# Fitting a nanobody to a Rickettsia DNA-binding protein

How does a binder grip a surface where greasy side chains, charged groups and exposed backbone lie side by side? Covering the hydrophobic parts releases ordered water, but any polar group buried along the way needs a new partner. This is the problem posed by a site on the integrase DNA-binding domain-containing protein from Rickettsia felis.

Target sequence: MRKQPLYFNFTKNNLLKIEPPREKRTLYKDTKEKGLVLIVSYGGSKTFYLAQMVKDEYKRIKLGRFPDLPVEEARLMSTPVEK

Starting nanobody: QVQLVESGGGLVQPGGSLRLSCAASGSTSRILIMGWYRQAPGKQRELVAHIFSSGSTRYADSVKGRFTISRDNAKNTVYLQMNSLKPEDTAVYYCNEQRRPTLSEIGRGSEPYESWGQGTQVTVSS

Predicted starting complex, target first:
């Protein structure tokens, strides 16, 4: 089976190809948008998160499920506005 | 802080039509996605339709060809035109928005970056 590296450019086609992990959820990171991660659960659901360091703690903020939330919109949500 | 106000629900016969409206107010410039979800009794809430800031749309398979989502940017209002309604479309319909967070919201942590309306009942029954 074609296995995606953990760190790659998120595209619709690449995310569709990810198969459910057999034992543990797998976390993938977008090369294009720092902080955008995708967690693929044991059951196969694919959920975008914003991963951010807050006061020396690594936190994940849920953005939405792929494909209902497309990659482009997930990237925009993971790029906060200054004001 | 985005507030969503839905309207347009009601009772309709099979084959009929309804148009739902969702007016957004508050910090609307950051909204990326607006959409409709529905929840029938005893079932999980499911996506019906999204409209993205680009104007692109996405529909659940069960409503394709029958429902149309659209937006009036001048009024910050999203519509769901529901045609050829079936008893299976009976549910509470909720408007939802998802928005781009600010840096201060991220710094405070877990503040939600979405809002939900209160819901409007659609009943399709003879």
């Amino acid at each position: 089976m074609r296995k995606q590296p953990l760190y790659f450019n998120f595209t619709k086609n690449n995310l569709l190809k990810i198969e459910p992990p057999r034992e543990k959820r797998t976390l993938y990171k977008d090369t294009k948008e720092k902080g955008l991660v995708l967690i693929v659960s044991y059951g196969g659901s694919k959920t975008f998160y914003l991963a951010q360091m807050v006061k020396d703690e690594y936190k994940r903020i849920k953005l939405g499920r792929f494909p209902d939330l497309p990659v482009e919109e997930a990237r925009l949500m993971s790029t906060p506005v200054e004001k | 802080q985005v507030q969503l106000v839905e309207s347009g629900g009601g009772l309709v016969q099979p084959g009929g039509s309804l148009r739902l409206s969702c007016a957004a107010s508050g910090s609307t410039s950051r909204i990326l996605i607006m959409g409709w979800y529905r929840q029938a009794p005893g079932k999980q809430r499911e996506l019906v339709a999204h409209i993205f800031s680009s104007g692109s749309t996405r529909y659940a398979d069960s409503v394709k060809g029958r429902f149309t989502i659209s937006r009036d940017n001048a009024k910050n209002t999203v519509y769901l035109q529901m045609n050829s309604l079936k008893p299976e479309d009976t549910a509470v319909y909720y408007c939802n928005e998802q928005r781009r967070p600010t840096l201060s919201e991220i710094g405070r942590g877990s503040e939600p970056y979405e809002s939900w309306g209160q819901g409007t009942q659609v009943t399709v029954s003879s």

All structures and binding outcomes here are computed, not measured. Numbering is sequential along each chain, with no antibody scheme applied.

The site spans a target helix (E73, L76, M77), strands (L50, Q52, I61, L63), the P67–P70 loop and the T79–K83 tail. Each design is compared with the baseline, the best binder so far. Replacements always belong to the binder.

## Design 1: F52N+T102L

F52N+T102L renders the binder more potent in the prediction. In CDR2, F52 lies against the target's P70 and E73, whereas N52 hydrogen-bonds to E73. In CDR3, T102 touches the target's V81 and K83, and L102 keeps only K83.

The binder's H50, R58 and P101 also pick up target prolines P70, P67 and P80, respectively. A polar partner for the glutamate and closer seating may both help. This becomes the baseline.

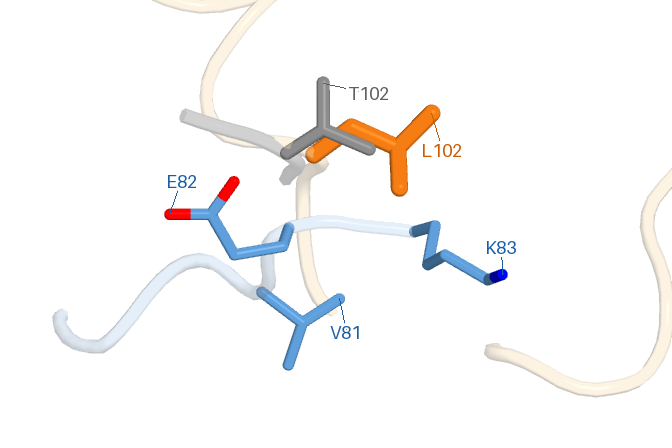
T102L beside target V81, E82 and K83, with the old side chain gray, the new one orange and target residues blue. Only one of the repeated predictions is pictured each time, with dashes for its possible hydrogen bonds; the text follows the consensus of the predictions, so the two can differ.

## Design 2: P101M+L102W

The binder with P101M+L102W is predicted to underperform the baseline by far, and has no reliable placement. CDR3's P101 normally rests on the target's M77 and P80 and shares a backbone hydrogen bond with V81. Losing proline's rigidity may disturb that pairing, though tryptophan's bulk near target K83 could also be responsible.

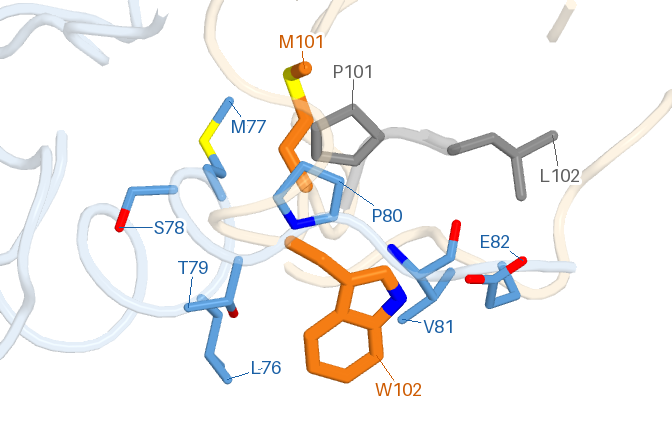
P101M+L102W laid onto the earlier pose, beside target L76 through E82.

## Design 3: H50Y+L103Y+Y113W

Once H50Y+L103Y+Y113W is made, the modeled interaction is severely undermined. CDR2's H50 hydrogen-bonds to the target's D68 backbone, while Y50 keeps only the contact with P70.

In CDR3, Y103 adds side-chain contact with target V81, and W113 reaches beyond I61 to L63 and M77, though binder Q98 loses M77. The broader coverage may not repay the missing hydrogen bond.

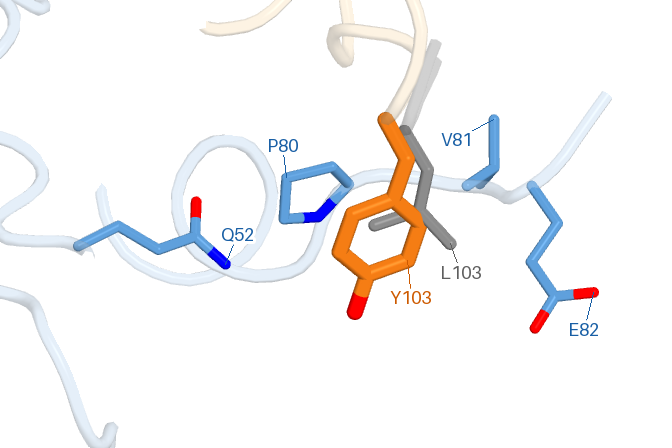
L103Y near target Q52, P80, V81 and E82.

## Design 4: R58K+L103D

The modeled complex suggests that R58K+L103D greatly loosens binding, leaving the pose uncertain. L103 covers the target's P80 and E82, so aspartate there would trade a greasy surface for a negative charge beside a glutamate. CDR2's R58 touches target P67 near K12, and lysine keeps its charge but lacks its flat tip.

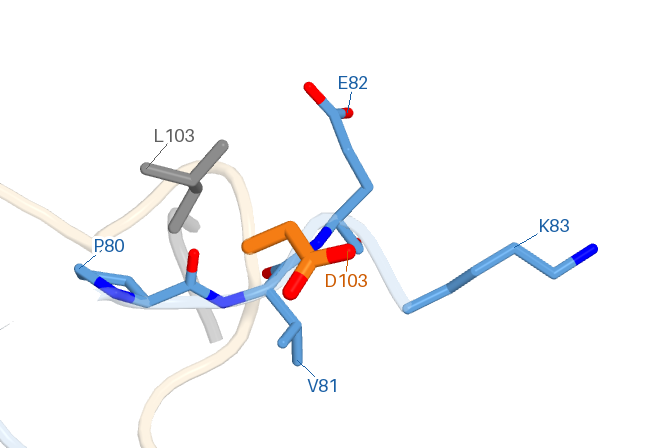
L103D laid onto the earlier pose, near target P80 through K83.

## Design 5: L32F+I106L

L32F+I106L renders the binder far less potent in the model, which cannot place it reliably. CDR1's L32 sits on target L76, and CDR3's I106 on Q52, I61 and P80. Both replacements remain hydrophobic, so shape is the likelier problem.

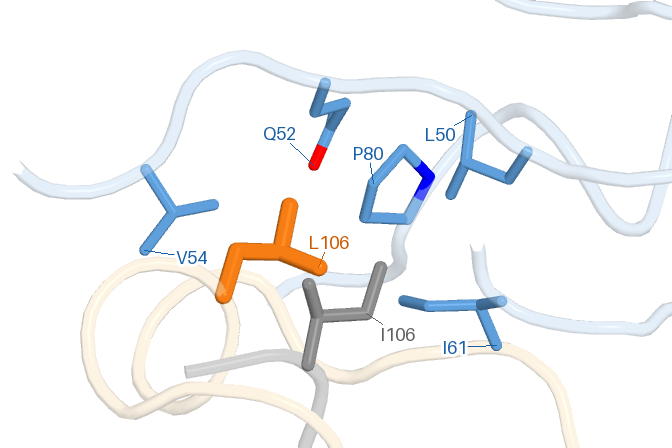
I106L among target L50, Q52, V54, I61 and P80.

## Design 6: L102F+G107R

The binder with L102F+G107R is expected to roughly match the baseline. F102 adds target V81 to leucine's K83 contact. G107 only grazes the target's V54 and K55, and R107 only grazes V54.

Binder I33 gains P70 and I106 gains L50, without a clear net benefit. Both edited positions appear to have spare room, but the baseline stays.

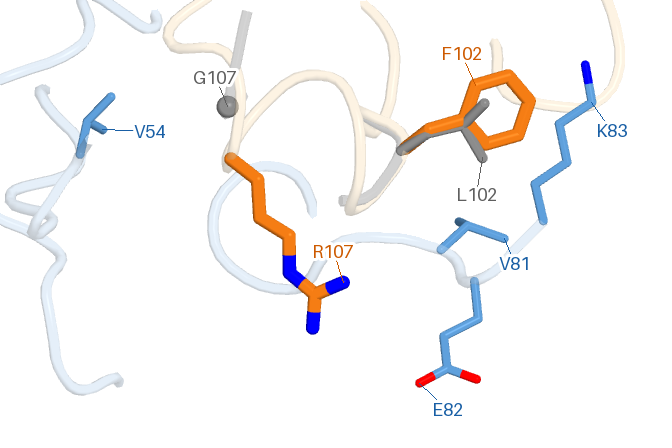
L102F+G107R with target V54, V81, E82 and K83.

## Design 7: L32Y+I106P

Once L32Y+I106P is made, the predicted interaction is badly weakened and no dependable pose emerges. Tyrosine brings a bulky ring to where L32 meets target L76. Proline constrains CDR3 and shortens the side chain that reaches the target's Q52, I61 and P80. Either could spoil the fit.

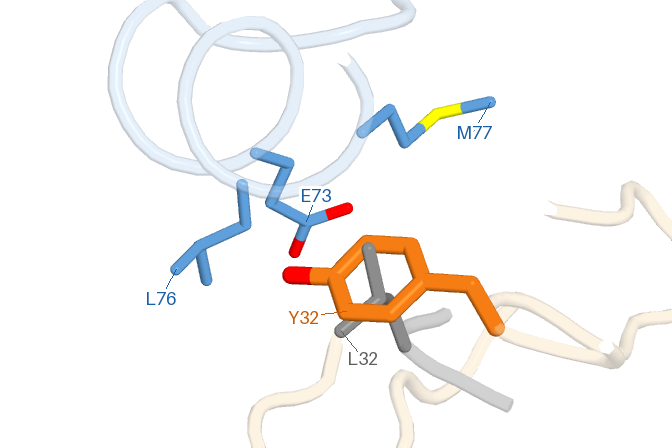
L32Y beside target E73, L76 and M77.

## Design 8: R58S+R100Y+G107L

Modeling suggests that R58S+R100Y+G107L loosens binding sharply, with no settled arrangement. CDR3's R100 lies along the target's L76 and V81, hydrogen-bonding to T79 and to the backbone of L76 and T79. Tyrosine is unlikely to reproduce that network. Serine also shortens binder R58's reach toward P67, while L107 adds bulk at the rim.

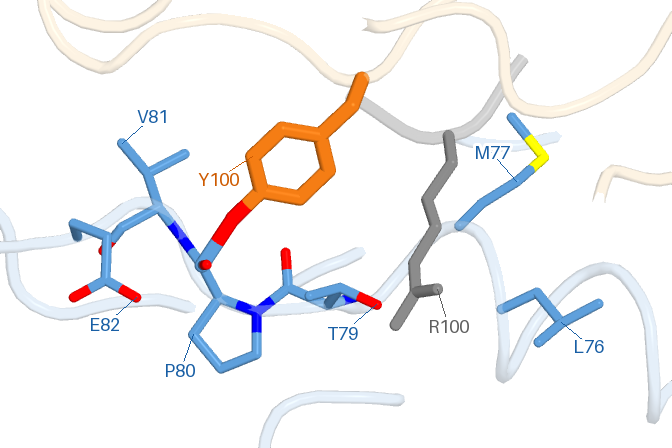
R100Y near target L76, M77 and T79 through E82.

## Design 9: R58K+P101S+L102F

R58K+P101S+L102F renders the binder much less potent by prediction, and its position is unresolved. F102 was tolerated in design 6, so suspicion falls on the others. Serine removes the proline ring that meets target M77 and P80, and lysine alters the contact with P67.

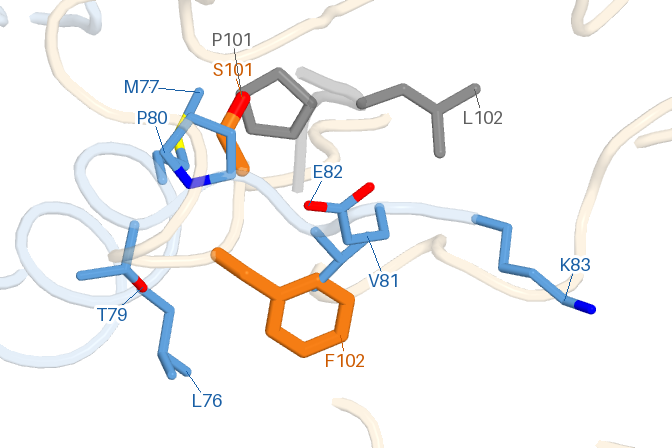
P101S+L102F laid onto the earlier pose, near target L76, M77 and T79 through K83.

## Design 10: R99I+R100S

The binder with R99I+R100S falls far behind the baseline in the model, without a credible pose. R99 only brushes target M77, whereas R100 bonds to L76 and T79. Serine is probably too short to take over, although R99 could matter for CDR3's shape.

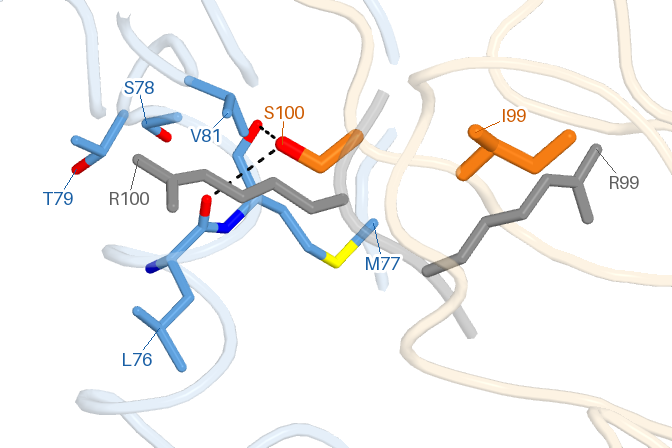
R99I+R100S beside target L76 through T79 and V81.

## Design 11: Q98K+L103F

Once Q98K+L103F is made, the predicted interaction is strengthened. At the base of CDR3, K98 keeps glutamine's contact with target M77 but gives up its hydrogen bond to the L63 backbone. F103 retains the backbone bond to V81 and spreads across P80, V81 and E82. Binder Y113 also gains L50.

A flat ring plausibly suits this stretch of tail. Tyrosine makes the same contacts in design 3, so that loss may stem from its hydroxyl or the accompanying replacements. Both changes here enter the baseline.

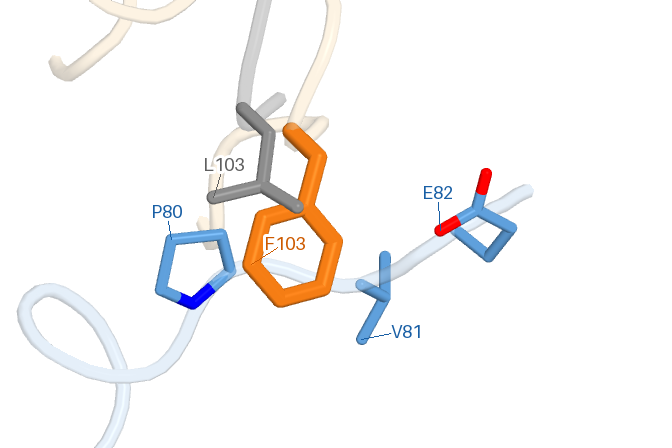
L103F against target P80, V81 and E82.

## Design 12: R100K+Y113R

The modeled complex indicates that R100K+Y113R greatly loosens binding. K100 touches target T79 but loses arginine's hydrogen bonds and its contacts with L76 and V81. R113 keeps only I61 from tyrosine's L50, I61 and L63 patch.

The binder's H50 also loses its bond to D68, and new contacts through R30, I33 and N52 do not compensate. Positive charge alone seems insufficient at position 100.

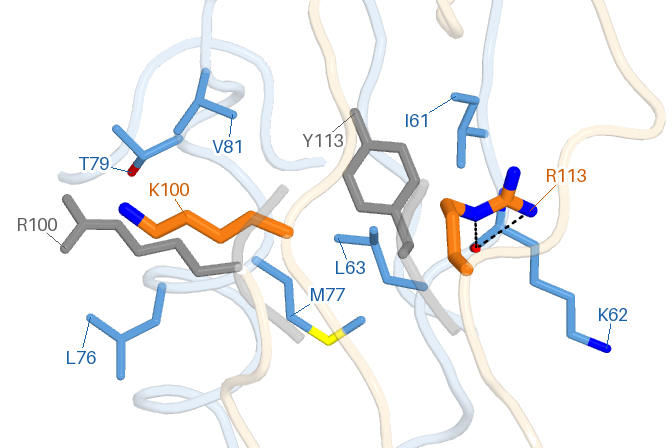
R100K+Y113R with target I61, K62, L63, L76, M77, T79 and V81.

## Design 13: N52Y+S110Y+E111D

N52Y+S110Y+E111D renders the binder more potent in the computed comparison. Y52 trades asparagine's bond to target E73 for one to the D68 backbone, and lies against P70. Binder I33 gains E73, while L32 loses M77.

CDR3 positions 110 and 111 make no lasting target contact before or after. Tyrosine's combination of ring and hydroxyl at 52 is thus the likeliest explanation, though it is not tested alone. All three replacements carry forward.

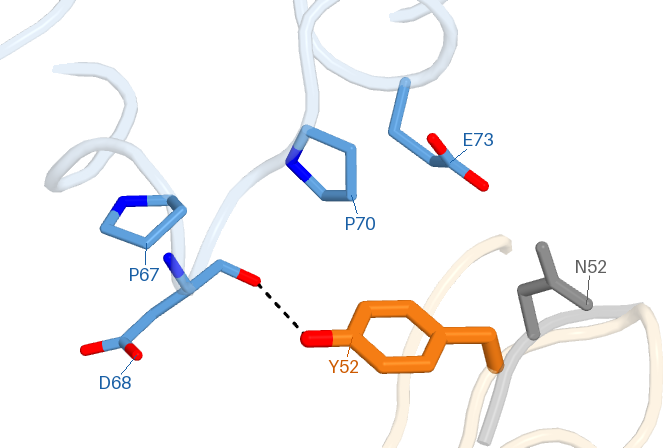
N52Y beside target P67, D68, P70 and E73.

## Design 14: L32S+R99Y

The binder with L32S+R99Y is predicted to trail the baseline badly, with no trustworthy pose. Serine removes most of the surface that L32 offers the target's E73 and L76. Since larger residues also fare poorly, leucine's size may matter, but R99Y near target M77 clouds the inference.

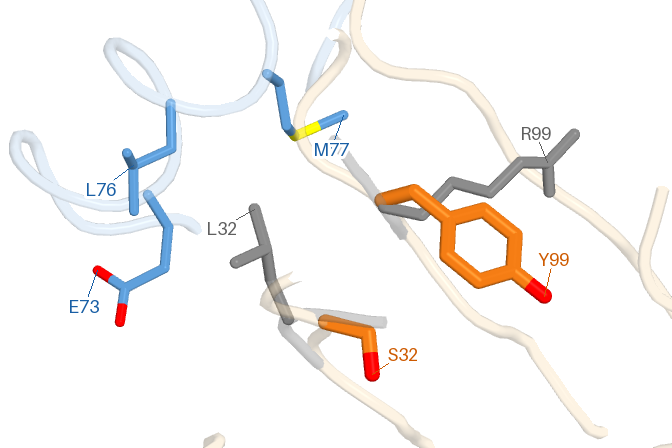
L32S+R99Y laid onto the earlier pose, near target E73, L76 and M77.

## Design 15: R99Q+Y113R

Once R99Q+Y113R is made, the computed interaction is greatly undermined. Q99 skims target M77 just as arginine does. Y113 covers the target's L50, I61, L63 and M77 and hydrogen-bonds to Q52, but R113 makes no stable contact.

Binder R58 and R100 gain backbone bonds, yet I33 and P101 lose contacts. Uncovering the hydrophobic patch probably dominates.

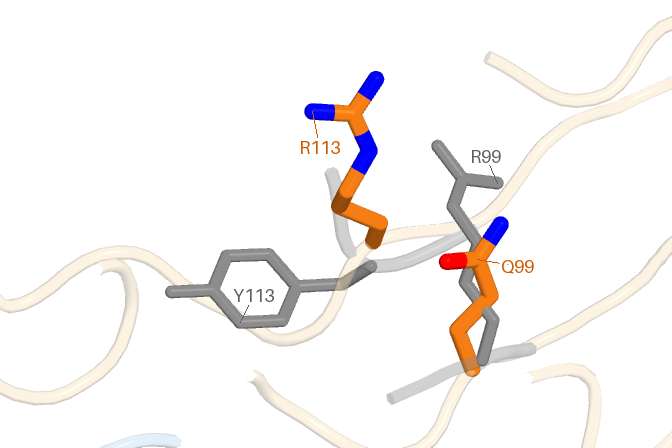
R99Q+Y113R, with the old binder laid onto the new pose and no target residue close enough to draw.

## Design 16: R30N+Y113F

The model suggests that R30N+Y113F loosens binding, though less drastically than design 15. CDR1's position 30 hardly reaches target V81 with either side chain. F113 loses the bond to Q52 and retains only I61, so tyrosine's hydroxyl may hold the ring over the wider patch.

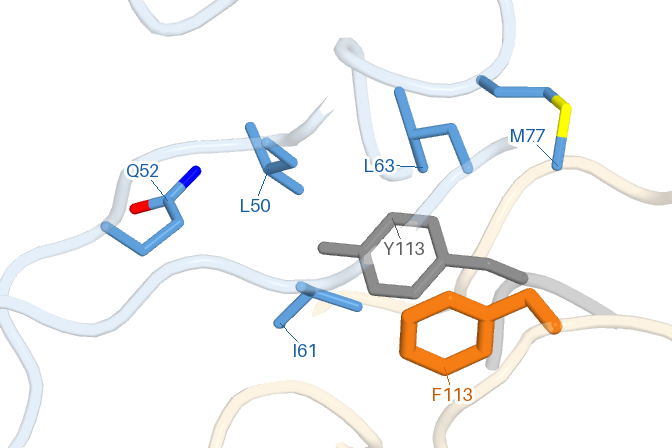
Y113F among target L50, Q52, I61, L63 and M77.

## Design 17: R100F+L102Y+F103Y

R100F+L102Y+F103Y renders the binder far less potent in the prediction, with its placement in doubt. Phenylalanine cannot form R100's side-chain hydrogen bonds to target T79. That is the likeliest cost, although both tyrosines also add hydroxyls along the target's P80–K83 stretch.

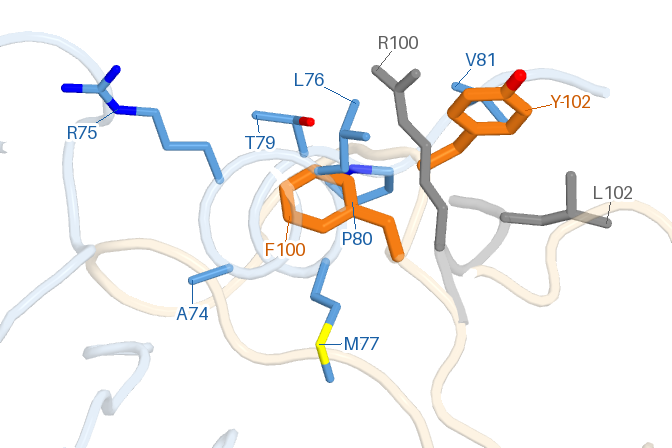
R100F+L102Y laid onto the earlier pose, near target A74 through M77 and T79 through V81.

## Design 18: L32W+R99K+P101I

The binder with L32W+R99K+P101I is expected to underperform heavily, and finds no convincing pose. Tryptophan may crowd the target's E73 and L76. Isoleucine keeps position 101 hydrophobic near M77 and P80 but lacks proline's backbone constraint. R99K is milder chemically, though its effect cannot be separated.

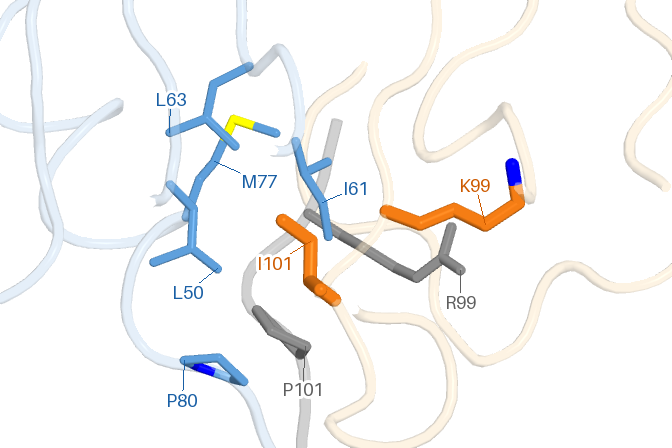
R99K+P101I near target L50, I61, L63, M77 and P80.

## Design 19: R58E+R100T+F103E

Once R58E+R100T+F103E is made, the modeled interaction is far weaker. R58 now forms a salt bridge with target D68, which E58 abandons for contact with R65. Binder L47 and H50 lose D68 too.

T100 touches the target's P80 and V81 without bonding to T79. E103 keeps the V81 backbone bond but sits close to E82, where repulsion probably adds to the damage.

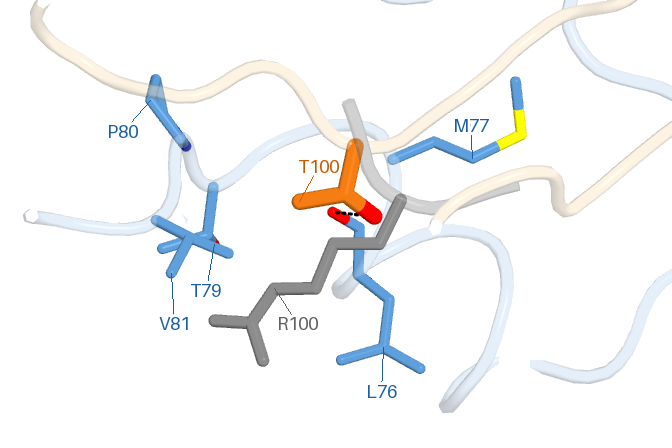
R100T beside target L76, M77, T79, P80 and V81.

## What this target wants

The best binder is design 13, which differs from the start by F52Y+Q98K+T102L+L103F+S110Y+E111D. It is predicted to bind far better, with a confidently modeled interface.

Final sequence: QVQLVESGGGLVQPGGSLRLSCAASGSTSRILIMGWYRQAPGKQRELVAHIYSSGSTRYADSVKGRFTISRDNAKNTVYLQMNSLKPEDTAVYYCNEKRRPLFSEIGRGYDPYESWGQGTQVTVSS

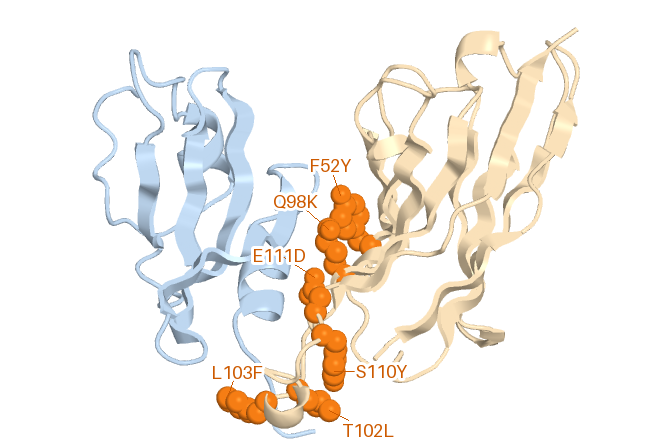
The final complex, with the target pale blue, the binder pale orange and side chains that differ from the start as orange spheres.

The predictions favor a CDR3 that follows the target's tail, with P101 and F103 bonding to the V81 backbone. Position 100 suits arginine, which reaches T79, and 103 suits a hydrophobic ring. Position 102 accepts leucine or phenylalanine. On the target's strands, Y113 supplies both a ring for L50, I61 and L63 and a hydroxyl for Q52.

Around the target's D68, the predictions favor the binder's H50 and Y52 as backbone partners and R58 as a counter-charge. They also favor keeping the aliphatic L32 on the helix and I106 against P80.

They disfavor acids at 58 and 103, arginine at 113, and replacing R100, P101 or L32. Even conservative swaps appear in large predicted losses, so shape and hydrogen-bond geometry seem to matter as much as chemical class. Because every design combines replacements, these preferences for individual positions remain inferences.